User: The target is a nucleotidyltransferase family protein from Bacteroidota.

Target sequence: MLHPILQHKLPEVVAICKQHRVKQLYAFGSVCTDKFDSESDIDFIISFDDLYFDDYADNYFSLESQLSKTLGRNIDLVTDRTIQNPFFRKVIEKTKTPIYE

Starting nanobody, numbered sequentially: EVQLVESGGGLVQAGGSLRLFCAASGFTFRLKPDAWLRQAPGKRREWVALILPFGDTFYADSVKDRFTISRDNAKNTVSLQMNSLKPEDTAIYFCARRYRNAQLLWGQGTQVTVSS

The two are predicted to dock like this:
């Protein structure tokens, strides 16, 4: 289940996703487990609707910034293309939790 | 205290190539996105290329197939290979990196001038 740091801010996270044309957002890793601690980053898997490059870059950086400010933690955004890596796929599939679709 | 330093710019003939480098000083490398931007005289700064922490790359349409962004984690550097340069590529080129707490840092830039 989601750690309270993320659970308590879900409405704000969803609003940020809508503002950035996010297609899907999943949490994964320690924030989805009992192992989340004061040193942990918050890890997300992200996909955007089809965007031109300029919009993609602006959305990626702005989204990361706003999520980090809202959650008070360092944010790692992993794209759909990275999920194809077998190492990260295994980690993601064990802990993946839907946040926005 | 934390600086990004661009290098590798210069004057080059149309059709030529240049390789830009971005080195970070004053902080430890982390797996964060890196980018190149450029600004021509009298124009707005525009994104040129983006490399994400796990290696995905994205490019502006105007440079696609001609420019390549890459990162060397061992040297803590990001580079931009620019081939088939056109006069329209004349600009100051800046690298940008995400720093801790969602700070975006960028350097003072390196001039690229492409003569026709």
């Amino acid at each position: 289940m989601l750690h309270p740091i993320l659970q308590h801010k879900l409405p704000e996270v969803v609003a940020i996703c809508k503002q950035h044309r996010v297609k899907q957002l999943y949490a994964f890793g320690s924030v989805c487990t009992d192992k989340f601690d004061s040193e942990s980053d918050i890890d997300f898997i992200i996909s955007f609707d089809d965007l031109y490059f300029d919009d993609y870059a602006d959305n990626y950086f702005s989204l990361e910034s706003q999520l980090s400010k809202t959650l008070g933690r360092n944010i790692d955004l992993v794209t759909d293309r990275t999920i194809q890596n077998p190492f990260f796929r295994k980690v993601i599939e064990k802990t993946k939790t839907p946040i926005y679709e | 205290e934390v600086q990004l330093v661009e290098s590798g710019g210069g004057l080059v003939q149309a059709g030529g190539s240049l390789r830009l480098f971005c080195a970070a000083s004053g902080f430890t490398f982390r797996l964060k996105p890196d980018a190149w931007l450029r600004q021509a005289p009298g124009k707005r700064r525009e994104w040129v290329a983006l490399i994400l922490p796990f290696g995905d790359t994205f490019y502006a349409d105007s440079v696609k197939d001609r420019f390549t962004i890459s990162r060397d984690n061992a040297k803590n550097t990001v580079s931009l290979q620019m081939n088939s340069l056109k006069p329209e590529d004349t600009a100051i080129y800046f690298c940008a990196r995400r720093y801790r707490n969602a700070q975006l840092l960028w350097g003072q830039g390196t001039q690229v001038t492409v003569s026709s």

Advisor: All the effects described here are computed from predicted structures of the interface, not measured.

User: What happens with binder proline 33 to aspartate in CDR1, plus asparagine 101 to proline and alanine 102 to leucine in CDR3?

Advisor: This mutant is predicted to bind worse than its parent, the starting design. Neither has a reliable pose, so contacts cannot explain why.

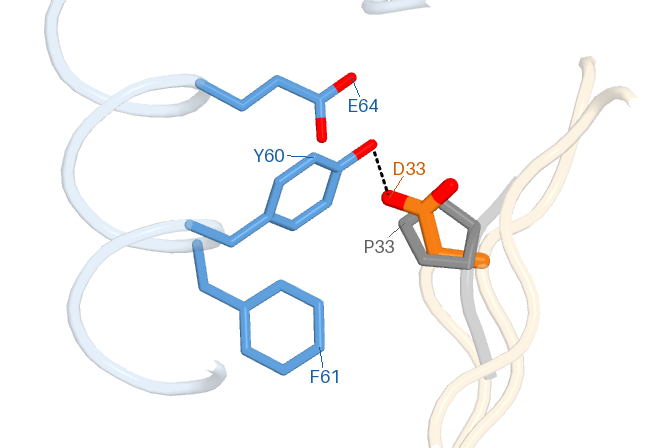
Proline 33 to aspartate near target Tyr60, Phe61 and Glu64, with the old side chain gray, the new one orange and the target's residues blue. Throughout, dashed lines are the polar contacts of just the one model drawn; the description keeps to bonds found in a majority of the models.

User: And leucine 50 to serine and aspartate 56 to tyrosine in CDR2, with alanine 102 to histidine?

Advisor: Together they are predicted to weaken binding. The nanobody's placement remains uncertain, and no single replacement can be blamed.

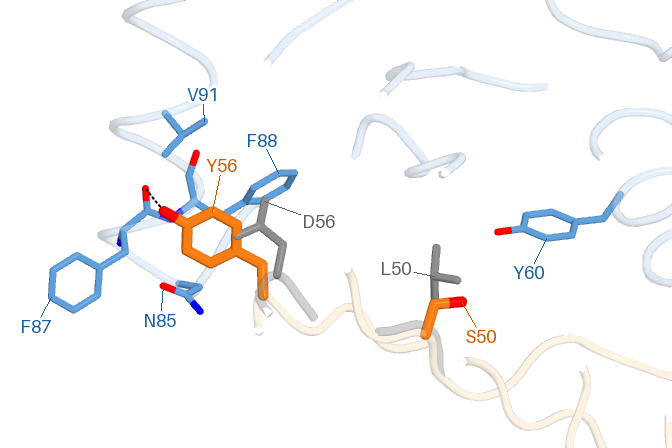
Aspartate 56 to tyrosine and leucine 50 to serine, with the old binder overlaid on the new pose, near target Tyr60, Asn85, Phe87, Phe88 and Val91.

User: What about alanine 35 to phenylalanine, phenylalanine 58 to leucine and alanine 102 to asparagine?

Advisor: Predicted binding is worse. Changing all three CDRs yields no dependable interface to interpret.

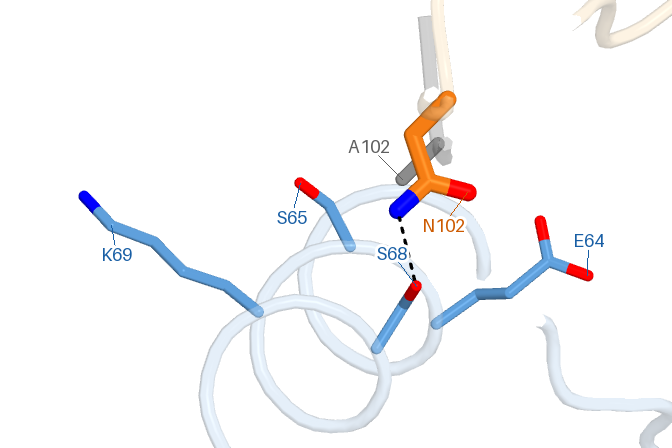
Alanine 102 to asparagine, with target Glu64, Ser65, Ser68 and Lys69.

User: Proline 33 to lysine, phenylalanine 54 to threonine and aspartate 56 to glutamate?

Advisor: This combination is predicted to bind worse, again without a trustworthy pose.

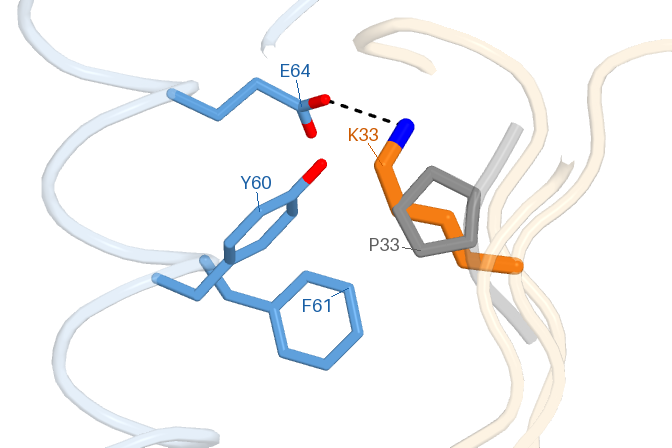
Proline 33 to lysine, with target Tyr60, Phe61 and Glu64.

User: How does arginine 30 to isoleucine fare?

Advisor: Predicted binding is about the same. Removing this CDR1 charge leaves the docking unresolved, and the starting design stays the parent.

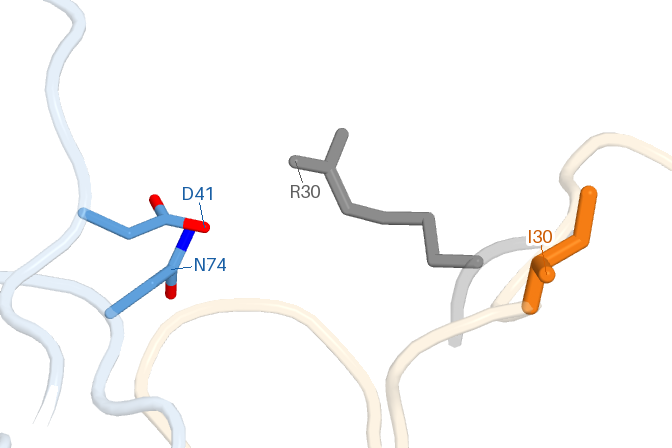
Arginine 30 to isoleucine, with target Asp41 and Asn74.

User: What about proline 53 to leucine, phenylalanine 58 to arginine and asparagine 101 to leucine?

Advisor: This mutant is predicted to bind far better and becomes the parent. A credible pose appears. In CDR2, Leu53 rests on the target's strand residues Asp76 and Leu77. Binder Arg58 lies against target Phe53 and Tyr56 and hydrogen-bonds to that tyrosine, despite the like charge of target Arg81 nearby. In CDR3, Leu101 covers the target loop of Gly72, Arg73 and Asn74. The leucines plausibly add buried hydrophobic surface, but the three replacements share the credit.

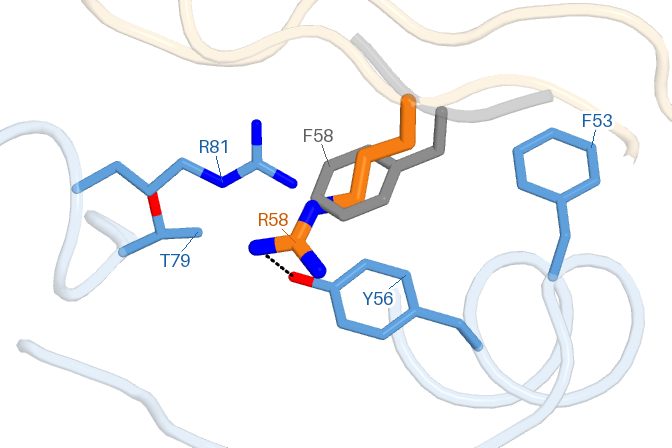
Phenylalanine 58 to arginine, with target Phe53, Tyr56, Thr79 and Arg81.

User: And aspartate 56 to glutamine?

Advisor: It is predicted to weaken binding. Binder Asp56 hydrogen-bonds to target Thr79 and forms a salt bridge with target Arg81. Glutamine keeps the hydrogen bond and touches target Thr82, but being neutral, it loses the bridge. The negative charge therefore seems to matter.

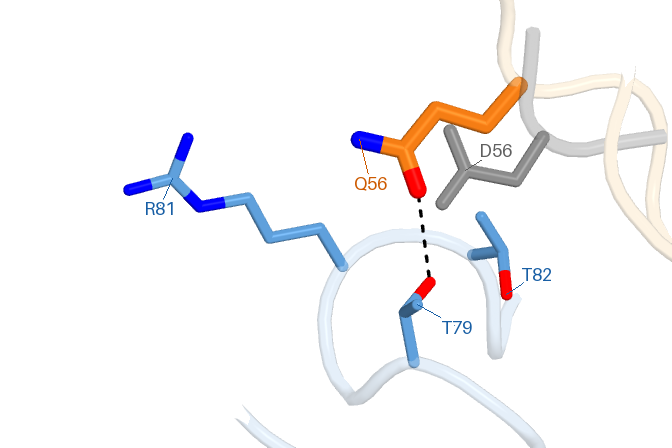
Aspartate 56 to glutamine, with target Thr79, Arg81 and Thr82.

User: Alanine 35 to valine?

Advisor: The mutant is predicted to bind worse. Both side chains contact target Phe61. Elsewhere, binder Trp47 gains contact with target Asp58, while binder Leu53 loses target Leu77. The branched valine may nudge the nanobody out of its fit.

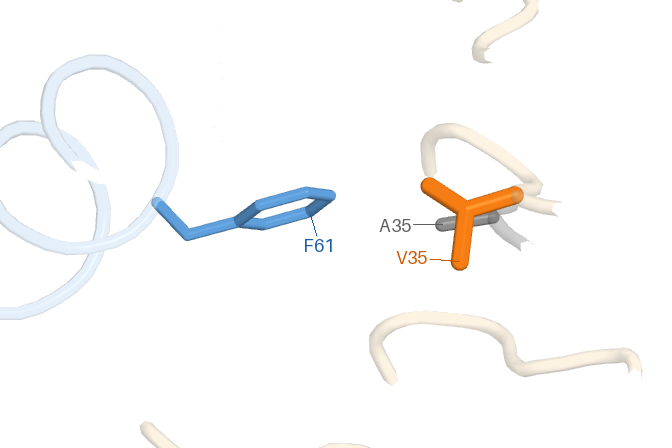
Alanine 35 to valine, with target Phe61.

User: What does lysine 32 to alanine do?

Advisor: It is predicted to strengthen binding, and this mutant becomes the parent. The CDR1 lysine forms a salt bridge with target Asp76, whereas alanine makes no lasting contact. However, binder Arg30 now pairs with Asp76, binder Arg98 hydrogen-bonds to the backbone of target Ile75, and binder Ala102 meets target Glu64. Binder Ala35 and Leu101 lose their contacts with target Phe61 and Gly72, respectively. Removing the long lysine apparently lets its neighbors settle more favorably.

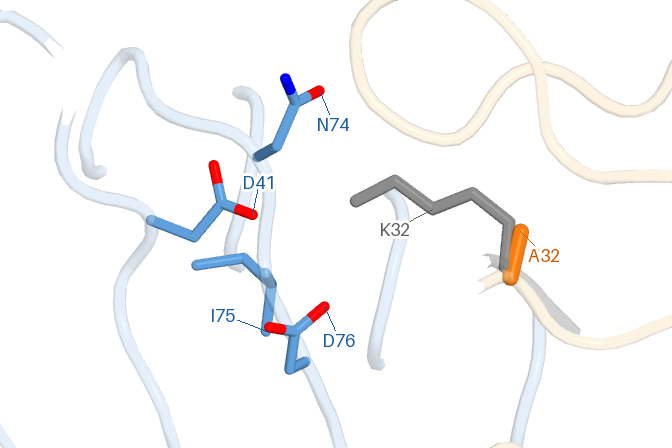
Lysine 32 to alanine, with target Asp41, Asn74, Ile75 and Asp76.

User: And arginine 58 to phenylalanine?

Advisor: Restoring the original residue is predicted to weaken binding greatly. The ring still lies against target Phe53 and Tyr56, but the hydrogen bond to Tyr56 disappears. Escaping the like charge of target Arg81 evidently does not compensate, so arginine seems to offer something beyond packing.

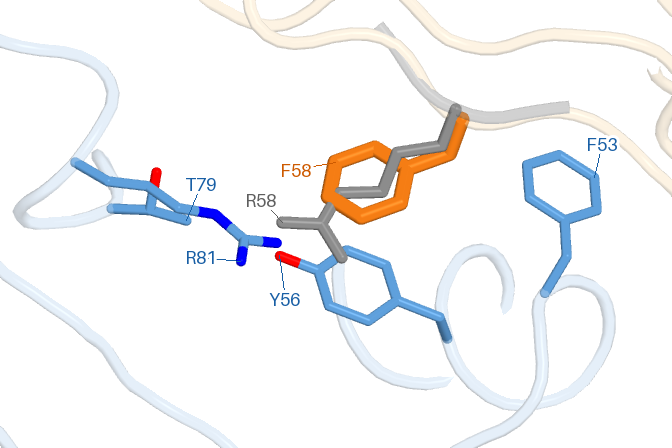
Arginine 58 to phenylalanine, with target Phe53, Tyr56, Thr79 and Arg81.

User: How about leucine 50 to valine, leucine 53 to phenylalanine and leucine 101 to tyrosine?

Advisor: The three together are predicted to bind worse. Binder Leu50 spans the target's helical Phe53, Tyr56, Ala57 and Phe61, while the shorter valine reaches only the two phenylalanines. The new ring at binder position 53 keeps target Asp76 but loses Leu77. Binder Tyr101 covers more of the target loop, trading a backbone hydrogen bond with Asn74 for a bond to Gly72's backbone. Binder Ala102 shifts from target Glu64 to Lys69. Thinner hydrophobic packing may be the cost, though no replacement is isolated.

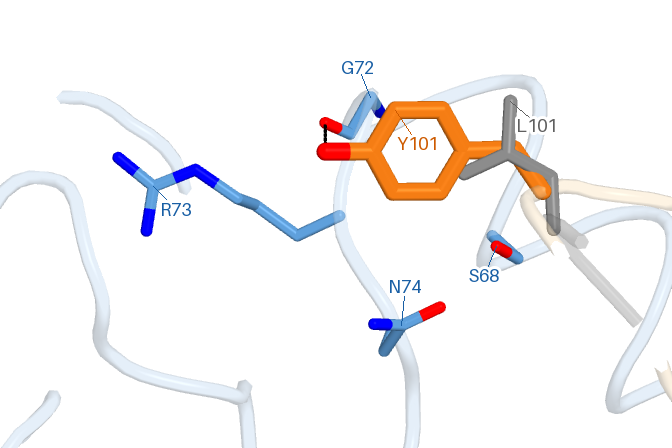
Leucine 101 to tyrosine, with target Ser68, Gly72, Arg73 and Asn74.

User: Arginine 30 to phenylalanine, proline 33 to methionine and leucine 104 to phenylalanine?

Advisor: Predicted binding is far worse, and the pose becomes unreliable. In the parent, Arg30 forms salt bridges with target Asp41 and Asp76, Pro33 sits against target Tyr60 and Phe61, and Leu104 also touches Phe61. Lost charge or crowding around those rings could be responsible.

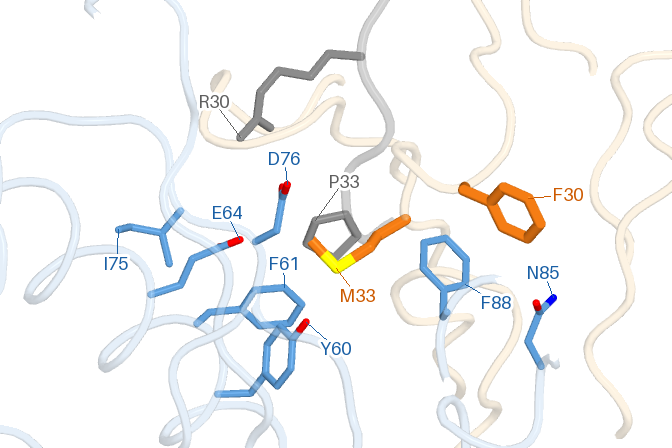
Proline 33 to methionine and arginine 30 to phenylalanine, with target Tyr60, Phe61, Glu64, Ile75, Asp76, Asn85 and Phe88.

User: What about leucine 50 to tryptophan?

Advisor: This replacement is predicted to weaken binding sharply, leaving no dependable pose. Leucine nestles among target Phe53, Tyr56, Ala57 and Phe61, where the much larger indole probably cannot fit.

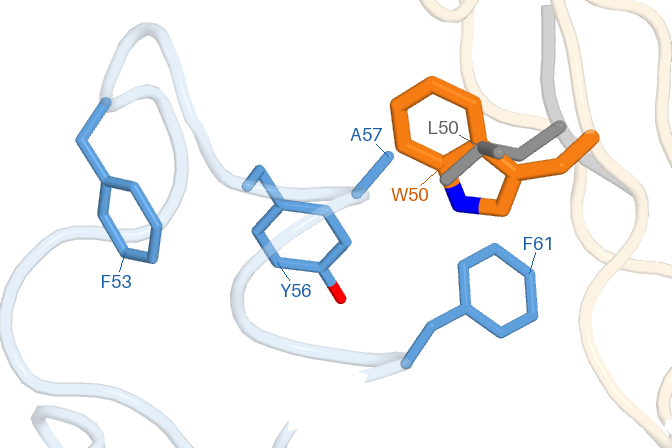
Leucine 50 to tryptophan, with target Phe53, Tyr56, Ala57 and Phe61.

User: And arginine 58 to tyrosine?

Advisor: The mutant is predicted to bind far worse. Tyrosine keeps both the packing on target Phe53 and Tyr56 and the hydrogen bond to Tyr56, but binder Asp56 loses its salt bridge with target Arg81. A hydrogen bond alone is thus not enough. Since both aromatic replacements fare badly, arginine's flexible reach or its charge beside the target's rings may be what counts.

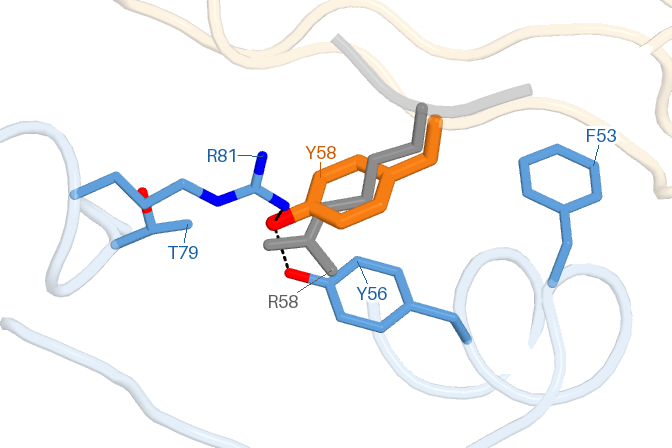
Arginine 58 to tyrosine, with target Phe53, Tyr56, Thr79 and Arg81.

User: Phenylalanine 29 to aspartate, aspartate 34 to threonine and phenylalanine 54 to tyrosine?

Advisor: This mutant is predicted to bind better and becomes the parent. In CDR2, Tyr54 keeps phenylalanine's contacts with target Val78 and Phe88 and adds Thr82, while binder Asp56 now also packs against target Thr79. Position 34 makes no consistent contact either way. Binder Asp29 approaches the like-charged target Asp76, where phenylalanine had no stable partner, and binder Arg30 loses both salt bridges. Broader CDR2 packing may outweigh those costs, but the replacements' effects cannot be separated.

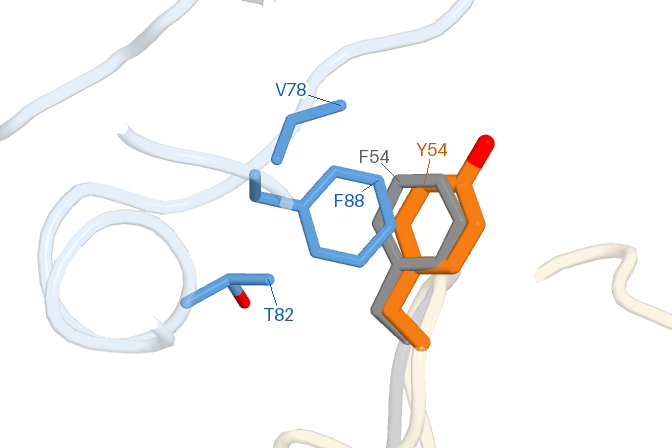
Phenylalanine 54 to tyrosine, with target Val78, Thr82 and Phe88.

User: What about tyrosine 54 to phenylalanine, leucine 101 to proline and alanine 102 to glycine?

Advisor: They are predicted to weaken binding. Binder Phe54 loses target Thr82. Pro101 touches target Ser68, giving up leucine's packing on Arg73 and Asn74 and its backbone hydrogen bond to Asn74. Gly102 only grazes target Ser65, whereas alanine contacts both Glu64 and Ser65. Binder Arg98 also loses its bonds to target Ile75 and Asp76. Binder Trp47 gains target Asp54 and binder Asp29 no longer lies near target Asp76, but these seem too little to offset a loosened CDR3.

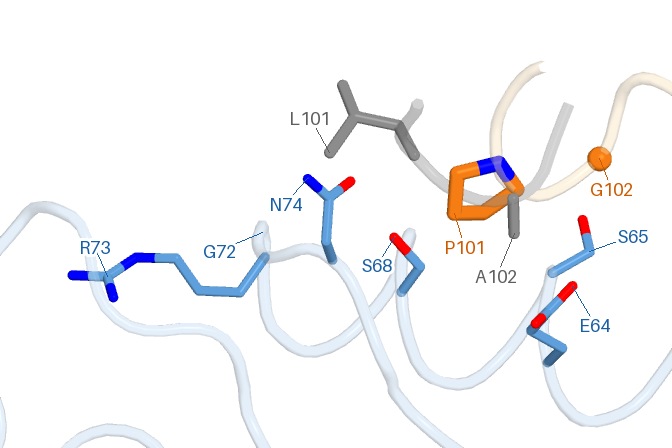
Leucine 101 to proline and alanine 102 to glycine, with target Glu64, Ser65, Ser68, Gly72, Arg73 and Asn74.

User: And glutamine 103 to arginine?

Advisor: Predicted binding is essentially unchanged, so the parent stays. Neither side chain at this CDR3 position engages the target consistently.

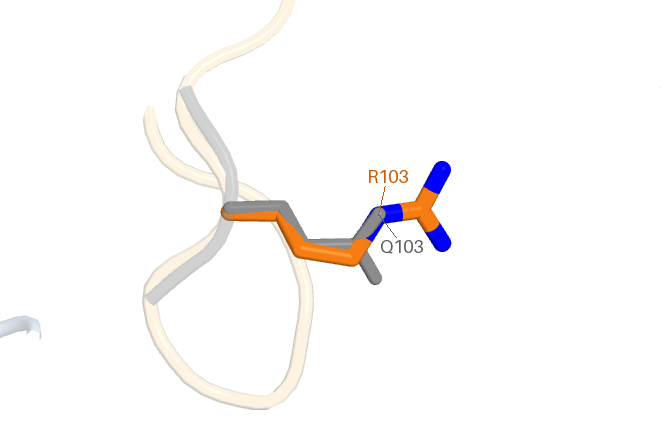
Glutamine 103 to arginine, with no target residue close enough to draw.

User: Which design is best overall, and what does this target want?

Advisor: The best carries Asp29, Ala32, Thr34, Leu53, Tyr54, Arg58 and Leu101, and is predicted to bind far better than the start.

Final sequence: EVQLVESGGGLVQAGGSLRLFCAASGFTDRLAPTAWLRQAPGKRREWVALILLYGDTRYADSVKDRFTISRDNAKNTVSLQMNSLKPEDTAIYFCARRYRLAQLLWGQGTQVTVSS

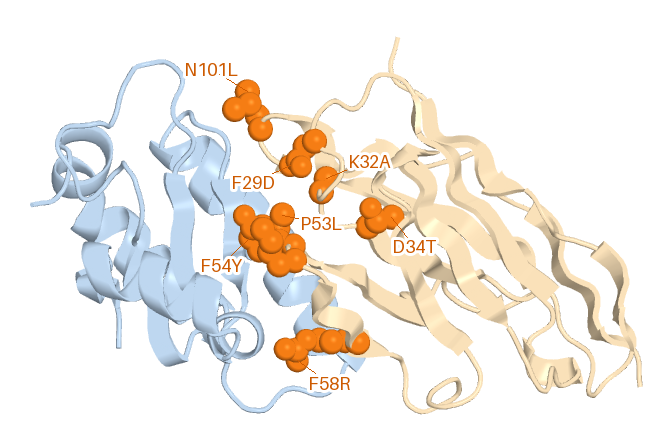
The whole final complex, with the target pale blue, the binder pale orange and side chains that differ from the start as orange spheres.

The predictions favor well-fitted hydrophobic side chains on the target's helical patch of Phe53, Tyr56, Ala57, Tyr60 and Phe61, supplied by binder Pro33, Trp47, Leu50, Leu52 and Leu104. Beside it, they favor arginine at binder 58 against target Tyr56, and an acid at binder 56 for target Arg81. Binder Arg98 pairs with target Glu64 and Asp76.

Binder Leu53 and Tyr54 cover the target's strand and nearby Phe88, while Leu101 and Ala102 hold the Arg73–Asn74 loop and the helix at Glu64, though these four are tested only in combinations. Alanine is favored at binder 32 and 35. The replacements to avoid, by these predictions, are a bulky residue at 50, phenylalanine or tyrosine at 58, and loss of the negative charge at 56.